# Mutational analysis of an antibody Fv designed against a SpoVG family protein

The target was a SpoVG family protein from Clostridium tyrobutyricum.

Target sequence (residues cited without a prefix): MEISNIRIVKRQPVGDRPSKLLAFASVIIDGGIAIHDIRIIRGDKELFLAFPIRVRKNGTRADIVHPINTETRNLLTKAIIDKFREETNEEIASSSGVTSE

Starting Fv (heavy chain H:, light chain L:, each numbered sequentially): VH: EVQLVESGGDLVKPGGSLKLSCAASGFSISNYWMSWVRQTPDKRLEWVATIDDDGDDTYYPDSVKGRFTISRDNAKNTLYLQMSSLKSEDSAMYYCARIDRDLFAILDYWGQGTLVTVSA VL: DIVMTQSPSSLTVTAGEKVTMSCTSSQSFDEDHSNGYLVTWYQQKPGQPPKVLIYWATQKESGVPDRFTGSGSGTDFTLTISSVQAEDLAVYYCQNTYDLPLTFGGGTKLELK

Backbone model:
């Protein structure tokens, strides 16, 4: 599976609280499918991705697109998070703080 | 500092009405979805209502739908719960809570609660 | 509605012991992060409101001690306290944070001898 055209949009601060949501990402899969609105989330020990959902009128959730196996999830996560770190130069306590080990 | 303070809990008779308020400070509720969650005397937690950030959409479980109305006044930084046709099973501590929509339906901060007792 | 079932209903342990409590959902959750294990654990100490402990089944909220660990998959989720301390006296709730209606488990009360 080929992942290309990774674009990162840093989240604009909303309100007065630190947010676990750091950025949105988009990618192209196999040169033919674009996925938008992938969320980059600050976790306890690492960054991870949340994939797009839609909230229906009645409040229930509908999944739009997500990986269905661990291999695909890991490929997307690595590609997108590596791109995020490259663009932000932001030190992320769970991941960048251990690079010298 | 984030603070949620509920008020308006009281003793009411079955069939009665009551309006709860939740005053927020240390943050703007206009940036959050807000919820009410109740804790019954047996310590069970039950979700009661959720309202989106501008008040356009509201959600309720079947147990209170049609009897309870959640509302908000973002200018006053205040959340409300209008309760009507109250039943003895509505007796509970009512908590105001905010929702972290970045992580979906996580109730990331709760107030101290206001006690509602429905008794003949 | 997704039913969340917690066990045991109460535990009495000595400080320093390892404690494990379980939460079972009536519906399997997806494994990925956007639809993953949207199960949240709350801690409620006596006289206090509930407080987020673990979100997305495994992620510790800021300020939560390392002795707390969330785990599980599918329908079966576990909260573990590796070495119980006196301040851990509380009721622990799991919650479906996947879809409406948001439903809670019945709670596990932790008591110290």
């Amino acid at each position: 599976m080929e992942i290309s055209n990774i674009r990162i949009v840093k989240r604009q601060p909303v309100g007065d609280r630190p947010s676990k949501l750091l950025a949105f990402a988009s990618v192209i899969i196999d040169g033919g499918i674009a996925i938008h609105d992938i969320r980059i989330i600050r976790g306890d020990k690492e960054l991870f991705l949340a994939f797009p959902i839609r909230v229906r009128k009645n409040g229930t959730r509908a999944d739009i697109v997500h990986p269905i196996n661990t291999e695909t999830r890991n490929l997307l996560t690595k590609a997108i998070i590596d791109k995020f770190r490259e663009e932000t130069n932001e030190e992320i306590a769970s991941s960048s703080g251990v690079t010298s080990e | 500092e984030v603070q949620l303070v509920e008020s308006g809990g009281d003793l009411v008779k079955p069939g009665g009405s009551l309006k709860l308020s939740c005053a927020a400070s240390g943050f703007s509720i206009s940036n959050y979805w807000m919820s009410w969650v109740r804790q019954t005397p047996d310590k069970r937690l039950e979700w009661v209502a959720t309202i989106d950030d501008d008040g356009d959409d509201t959600y309720y479980p079947d147990s209170v739908k049609g009897r309870f109305t959640i509302s908000r006044d973002n200018a006053k930084n205040t959340l409300y719960l209008q309760m009507s046709s109250l039943k003895s099973e509505d007796s509970a501590m009512y908590y105001c809570a905010r929702i972290d929509r970045d992580l979906f339906a996580i109730l990331d901060y709760w107030g101290q609660g206001t006690l509602v007792t429905v008794s003949a | 509605d997704i039913v969340m079932t917690q066990s045991p209903s109460s535990l009495t342990v000595t400080a320093g012991e390892k404690v494990t409590m379980s939460c079972t959902s009536s519906q399997s959750f997806d494994e990925d992060h956007s639809n993953g294990y949207l199960v949240t654990w709350y801690q409620q100490k006596p006289g206090q409101p509930p407080k987020v402990l673990i979100y997305w089944a495994t992620q510790k909220e800021s300020g939560v001690p390392d002795r707390f660990t969330g785990s599980g998959s599918g329908t079966d989720f576990t909260l573990t306290i590796s070495s119980v301390q006196a301040e851990d006296l509380a009721v622990y709730y799991c919650q479906n944070t996947y879809d409406l209606p948001l439903t809670f488990g019945g709670g596990t009360k932790l008591e110290l001898k």

All structures and effects on binding described here were predicted by computation, not measured.

(1) H:Phe27→Trp/H:Tyr59→Ile/L:Asp99→Leu scored far below the starting Fv, which remained the working design. Originally, H:Tyr59 in CDR-H2 lay against Asn58 and Gly59, L:Asp99 in CDR-L3 contacted Thr60 and hydrogen-bonded to the Arg61 backbone, and H:Phe27 grazed Asp16. A leucine side chain cannot form that bond, but the variant gave no reliable complex in which to trace the cause.

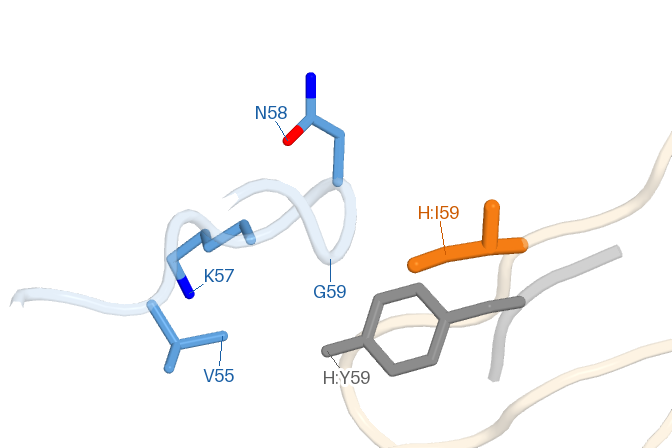
H:Tyr59→Ile beside Val55, Lys57, Asn58 and Gly59, with the old side chain gray, the new one orange and target residues blue. The close-ups each come from a single predicted structure, whose polar contacts are dashed; the discussion ignores those that don't recur across predictions.

(2) H:Tyr59→Asn/L:Tyr55→Leu/L:Trp56→Arg was strongly disfavored by the calculation. Besides H:Tyr59, it removed the framework ring of L:Tyr55 from Lys20 and the CDR-L2 indole of L:Trp56 from Phe48 and Ala50. No dependable binding mode emerged, plausibly because so much aromatic packing was lost at once.

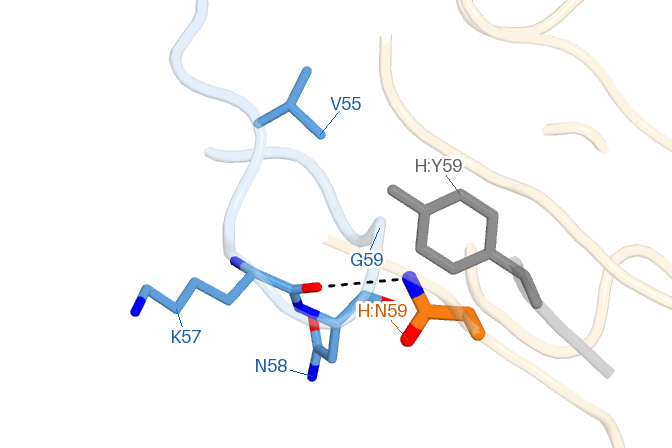
H:Tyr59→Asn near Asn58 and Gly59.

(3) H:Tyr59→Asp/H:Asp100→Leu/L:Asp30→Glu/L:Tyr55→Gly was expected to reduce affinity sharply. The same two tyrosines were lost, along with the carboxylate that paired H:Asp100 in CDR-H3 with Arg17; L:Asp30 had no persistent contact. The Fv could not be placed with confidence, and the effects could not be separated.

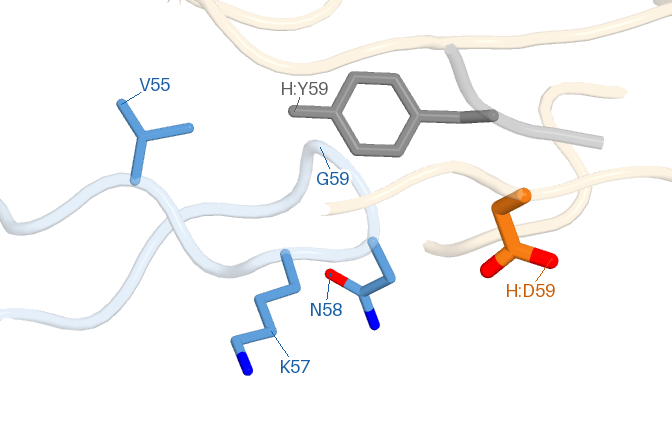
H:Tyr59→Asp with Lys57, Asn58 and Gly59.

(4) H:Arg101→Glu/L:Lys60→Arg was predicted to be beneficial and became the working design. In CDR-H3, H:Arg101 had only brushed Arg39, whereas glutamate formed a salt bridge with Arg61. In CDR-L2, arginine preserved the salt bridge to Asp44, although it approached the like-charged Lys45. Elsewhere, the L:Tyr98 backbone gained a hydrogen bond to Arg61, H:Arg98 no longer sat near Arg17, and H:Asp57 lost its pairing with Lys57. An acid probably suited this arginine-rich surface, though neither mutation was tested alone.

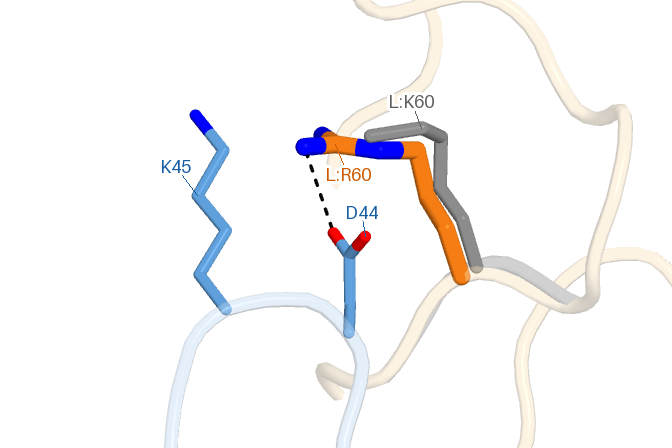
L:Lys60→Arg beside Asp44 and Lys45.

(5) H:Phe27→Lys/L:Asp30→Lys/L:Gln59→Thr was expected to be a much weaker binder. Of the replaced residues, only L:Gln59 in CDR-L2 had been firmly engaged, hydrogen-bonding to the Asp44 backbone and resting on Phe48. Threonine may have been too short, and the lysines may have been repelled by the basic surface, but the modelled complex was too uncertain to tell.

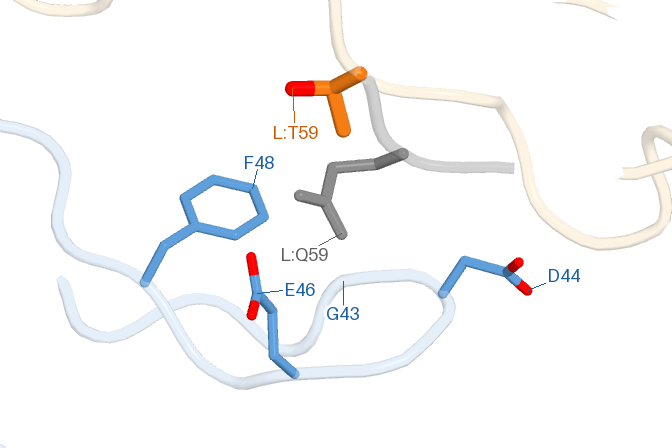
L:Gln59→Thr among Gly43, Asp44, Glu46 and Phe48.

(6) L:Arg60→Trp/L:Asp99→Tyr scored below the working design. Tryptophan lay against Asp44 and Lys45 but could not keep the salt bridge, and tyrosine gave up the contacts with Thr60 and Arg61. Hydrogen bonds from L:Tyr55 and L:Gln59 to the target backbone also disappeared. New contacts, including a salt bridge between L:Asp66 and Lys45, apparently did not compensate.

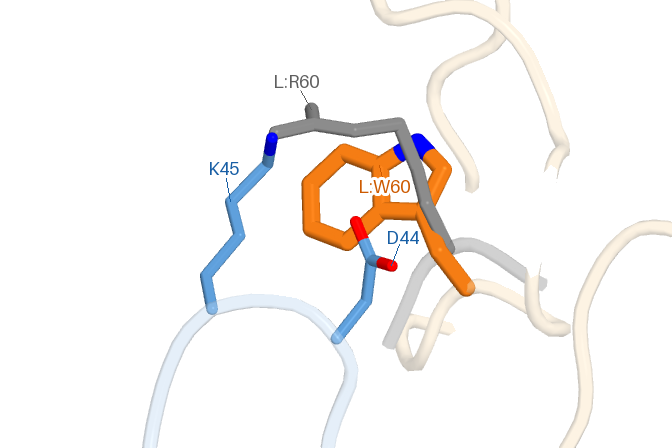
L:Arg60→Trp beside Asp44 and Lys45.

(7) L:Asp32→Tyr/L:Tyr37→Gly was predicted to be about neutral and was not retained. Tyrosine at L:32 skimmed Pro67 and Ile68 much as aspartate had, while glycine removed only glancing contacts with Ala50 and Phe51. Both CDR-L1 side chains seemed peripheral in this pose.

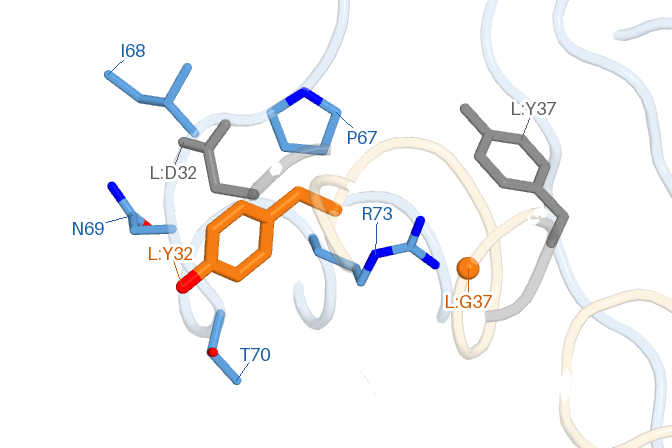
L:Asp32→Tyr/L:Tyr37→Gly near Pro67, Ile68 and Arg73, with the old binder superimposed on the new pose.

(8) L:Glu31→Pro/L:Asp99→Gln scored roughly level with the working design, which was kept. Neither residue at L:31 engaged the target. Glutamine lost the hold on Thr60 and Arg61 while L:Asn35 gained contact with Ala50, suggesting that the aspartate was dispensable.

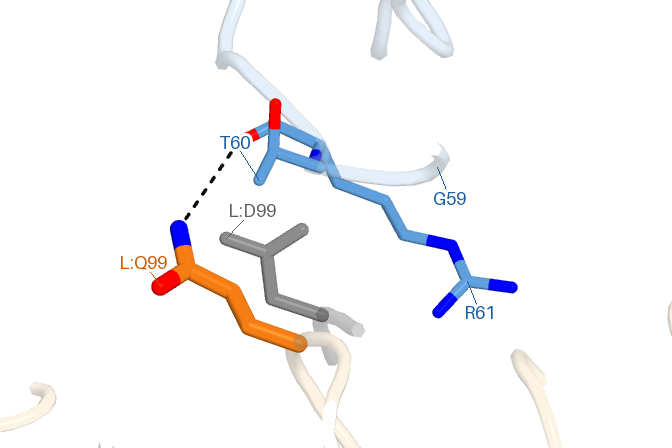
L:Asp99→Gln near Gly59, Thr60 and Arg61.

(9) The calculation disfavored H:Tyr59→Asp/L:His33→Trp. Tryptophan settled against His66, which histidine had only grazed, but aspartate at H:59 lost the packing on Asn58 and Gly59. Every variant lacking this tyrosine had scored lower, which pointed to a role for its ring, although other mutations were always present.

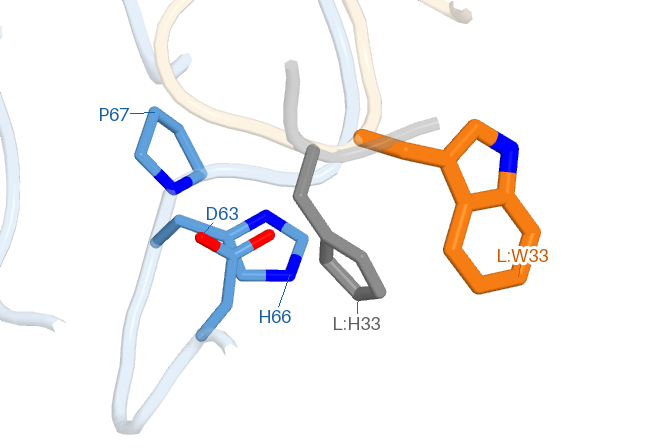
L:His33→Trp with Asp63, His66 and Pro67.

(10) H:Asp102→Asn/L:Arg60→Phe was predicted to be highly deleterious. H:Asp102 in CDR-H3 had paired with Arg11, hydrogen-bonded to Ser19 and contacted Leu21, while L:Arg60 had paired with Asp44. Both charges were removed together, and no credible complex was obtained.

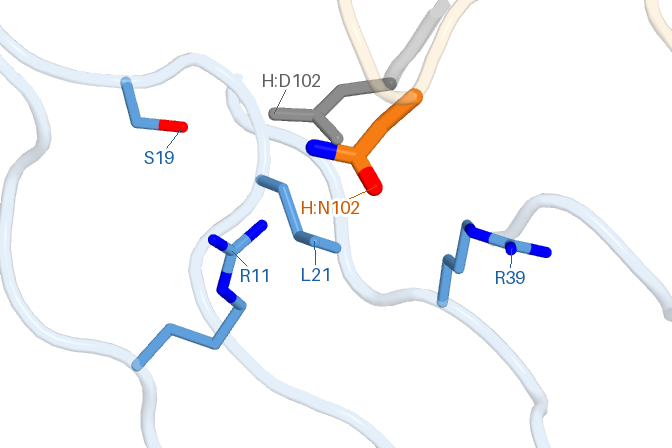
H:Asp102→Asn among Arg11, Ser19, Leu21 and Arg39.

(11) For H:Asp102→Lys/L:Tyr98→Asp, a large reduction in affinity was expected. L:Tyr98 in CDR-L3 had lain along Arg61 and hydrogen-bonded to the backbone of Ala62 and Asp63. Losing that ring, or placing a positive charge near Arg11, could have been responsible; the new contacts could not be modelled reliably.

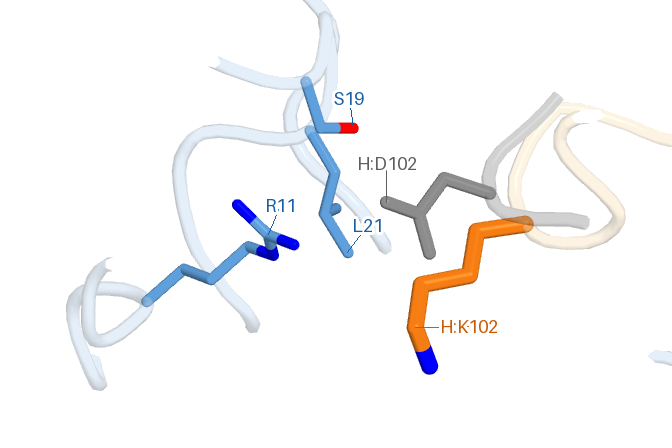
H:Asp102→Lys near Arg11, Ser19 and Leu21.

(12) H:Asp102→Gly/L:Ser34→Gly scored above the working design and replaced it. Neither glycine made more than marginal contact, and the bonds from H:102 to Arg11 and Ser19 were gone. The pose shifted, bringing H:Trp33 onto Val55 and H:Tyr59 onto Val55 and Lys57, at the cost of some packing on Asn58, Lys20 and Ile41. Smaller, more flexible residues may have let the loops reseat. Loss of the H:Asp102 charge alone was therefore unlikely to explain variants 10 and 11.

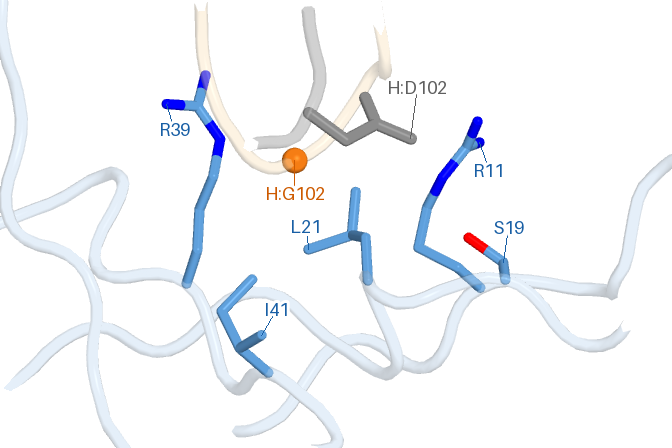
H:Asp102→Gly with Arg11, Ser19, Leu21, Arg39 and Ile41.

(13) L:Asp32→Asn/L:Asp99→Gln left predicted affinity essentially unchanged and was set aside. In the shifted pose, L:Asp32 had paired with Arg61 but also lay near Asp63, so asparagine removed an attraction and a repulsion that may have cancelled. Glutamine kept the Thr60 contact but not the hydrogen bond to the Arg61 backbone.

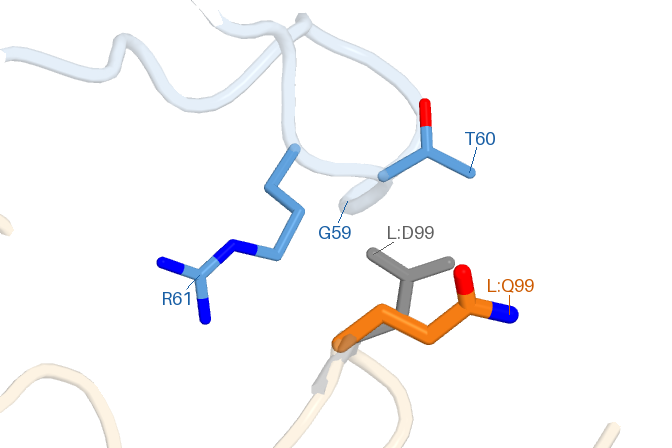
L:Asp99→Gln beside Gly59, Thr60 and Arg61.

(14) H:Asp52→Asn/H:Ala105→Phe/L:Glu31→Pro was favored by the calculation and carried forward. Phenylalanine in CDR-H3 reached Val55, where alanine had made no stable contact, and L:Asp99 gained packing on Arg61. The other two positions stayed off the target. Covering the hydrophobic valine was the simplest explanation, although the removal of two acids or a stiffer CDR-L1 could have contributed.

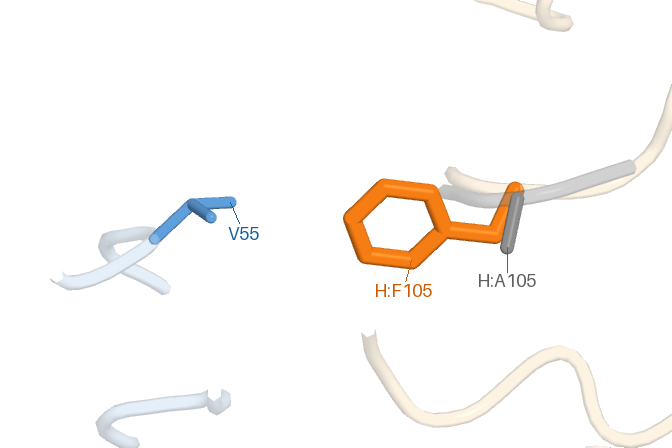
H:Ala105→Phe beside Val55.

(15) L:Asp32→Asn/L:Asn35→Gly/L:Gln59→Asn/L:Asp99→Gln was expected to enhance affinity and became the working design. L:Asp32 had by now lost contact, whereas asparagine lay against Ile68 and Asn69 and hydrogen-bonded to the helical residues Thr70 and Arg73. L:Asn59 traded Phe48 packing for Gly43 and Asp44 while keeping its hydrogen bond, and L:Gln99 bonded to the Arg61 backbone. L:Gly35 made only slight contact, but nearby L:Pro31 met Arg73 and the L:Gly34 backbone bonded to Arg61. Two of these mutations had been neutral together in variant 13, so any benefit from them probably depended on the reshaped CDR-L1.

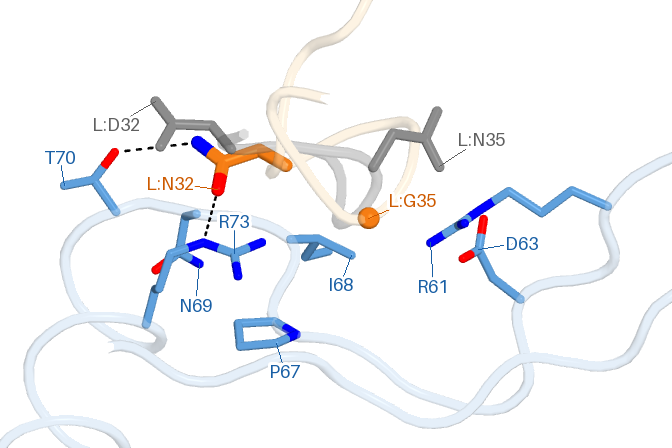
L:Asp32→Asn/L:Asn35→Gly near Arg61, Asp63, Ile68, Asn69, Thr70 and Arg73.

(16) H:Glu101→Phe/H:Leu103→Val/L:Gly34→Arg/L:Gly35→Ile was predicted to be deleterious. Phenylalanine contacted Lys20 and Leu21 but forfeited the glutamate's salt bridge, by then made with Arg11. Valine lay on Ile53 and Val55, whereas leucine had covered Ile41 and Phe48. Isoleucine reached Phe48 and Ala50, but L:Arg34 lost the backbone bond to Arg61 and L:Pro31 left Arg73. The added nonpolar contact apparently did not repay these losses.

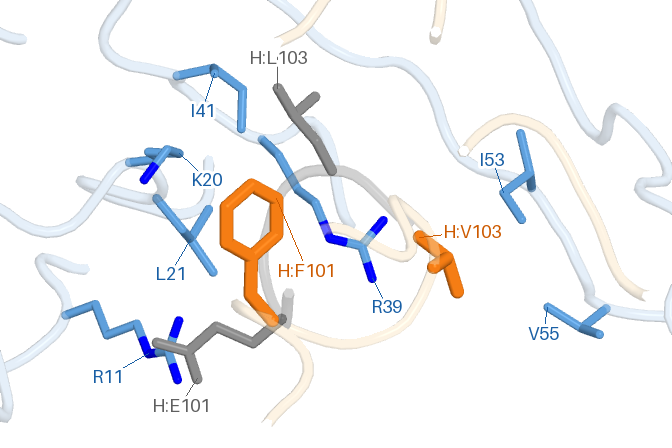
H:Glu101→Phe/H:Leu103→Val among Arg11, Lys20, Leu21, Ile41, Ile53 and Val55.

Variant 15, which also carried the mutations of variants 4, 12 and 14, was the best overall. It scored far above the starting Fv, and its interface was predicted with confidence.

Final sequence: VH: EVQLVESGGDLVKPGGSLKLSCAASGFSISNYWMSWVRQTPDKRLEWVATINDDGDDTYYPDSVKGRFTISRDNAKNTLYLQMSSLKSEDSAMYYCARIDEGLFFILDYWGQGTLVTVSA VL: DIVMTQSPSSLTVTAGEKVTMSCTSSQSFDPNHGGGYLVTWYQQKPGQPPKVLIYWATNRESGVPDRFTGSGSGTDFTLTISSVQAEDLAVYYCQNTYQLPLTFGGGTKLELK

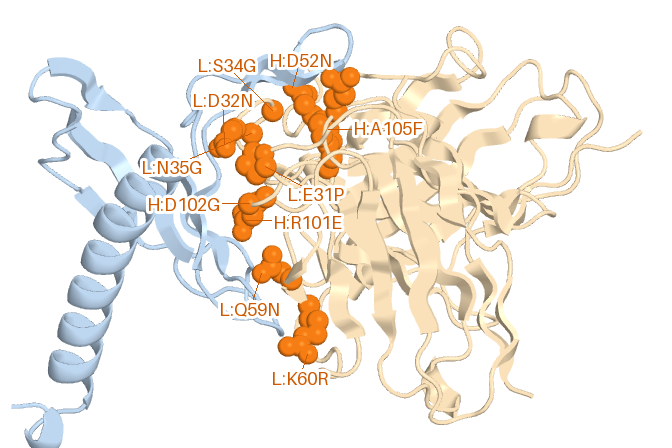
The final complex, with the target pale blue, the binder pale orange and side chains that differ from the start as orange spheres.

The predictions favored aromatic and aliphatic side chains over the target's strands: H:Trp33, H:Tyr59, H:Phe104 and H:Phe105 around Val55, and H:Leu103, L:Tyr55 and L:Trp56 on Phe48. Complementary charges accompanied this packing, with H:Glu101 at Arg11, L:Glu61 at Arg17 and Lys20, and L:Arg60 at Asp44. Amides at L:32, L:59 and L:99 supplied hydrogen bonds to the helix and the target backbone, while L:Tyr98 covered Arg61. Glycines at H:102, L:34 and L:35 appeared in favored variants, perhaps because they let the loops fit more closely.

Disfavored variants removed the rings at H:59, L:55, L:56 or L:98, exchanged salt-bridging residues for hydrophobic ones, or introduced new positive charges into loops facing this largely basic site. Because the mutations were always made in combination, these preferences remained inferences for any single position.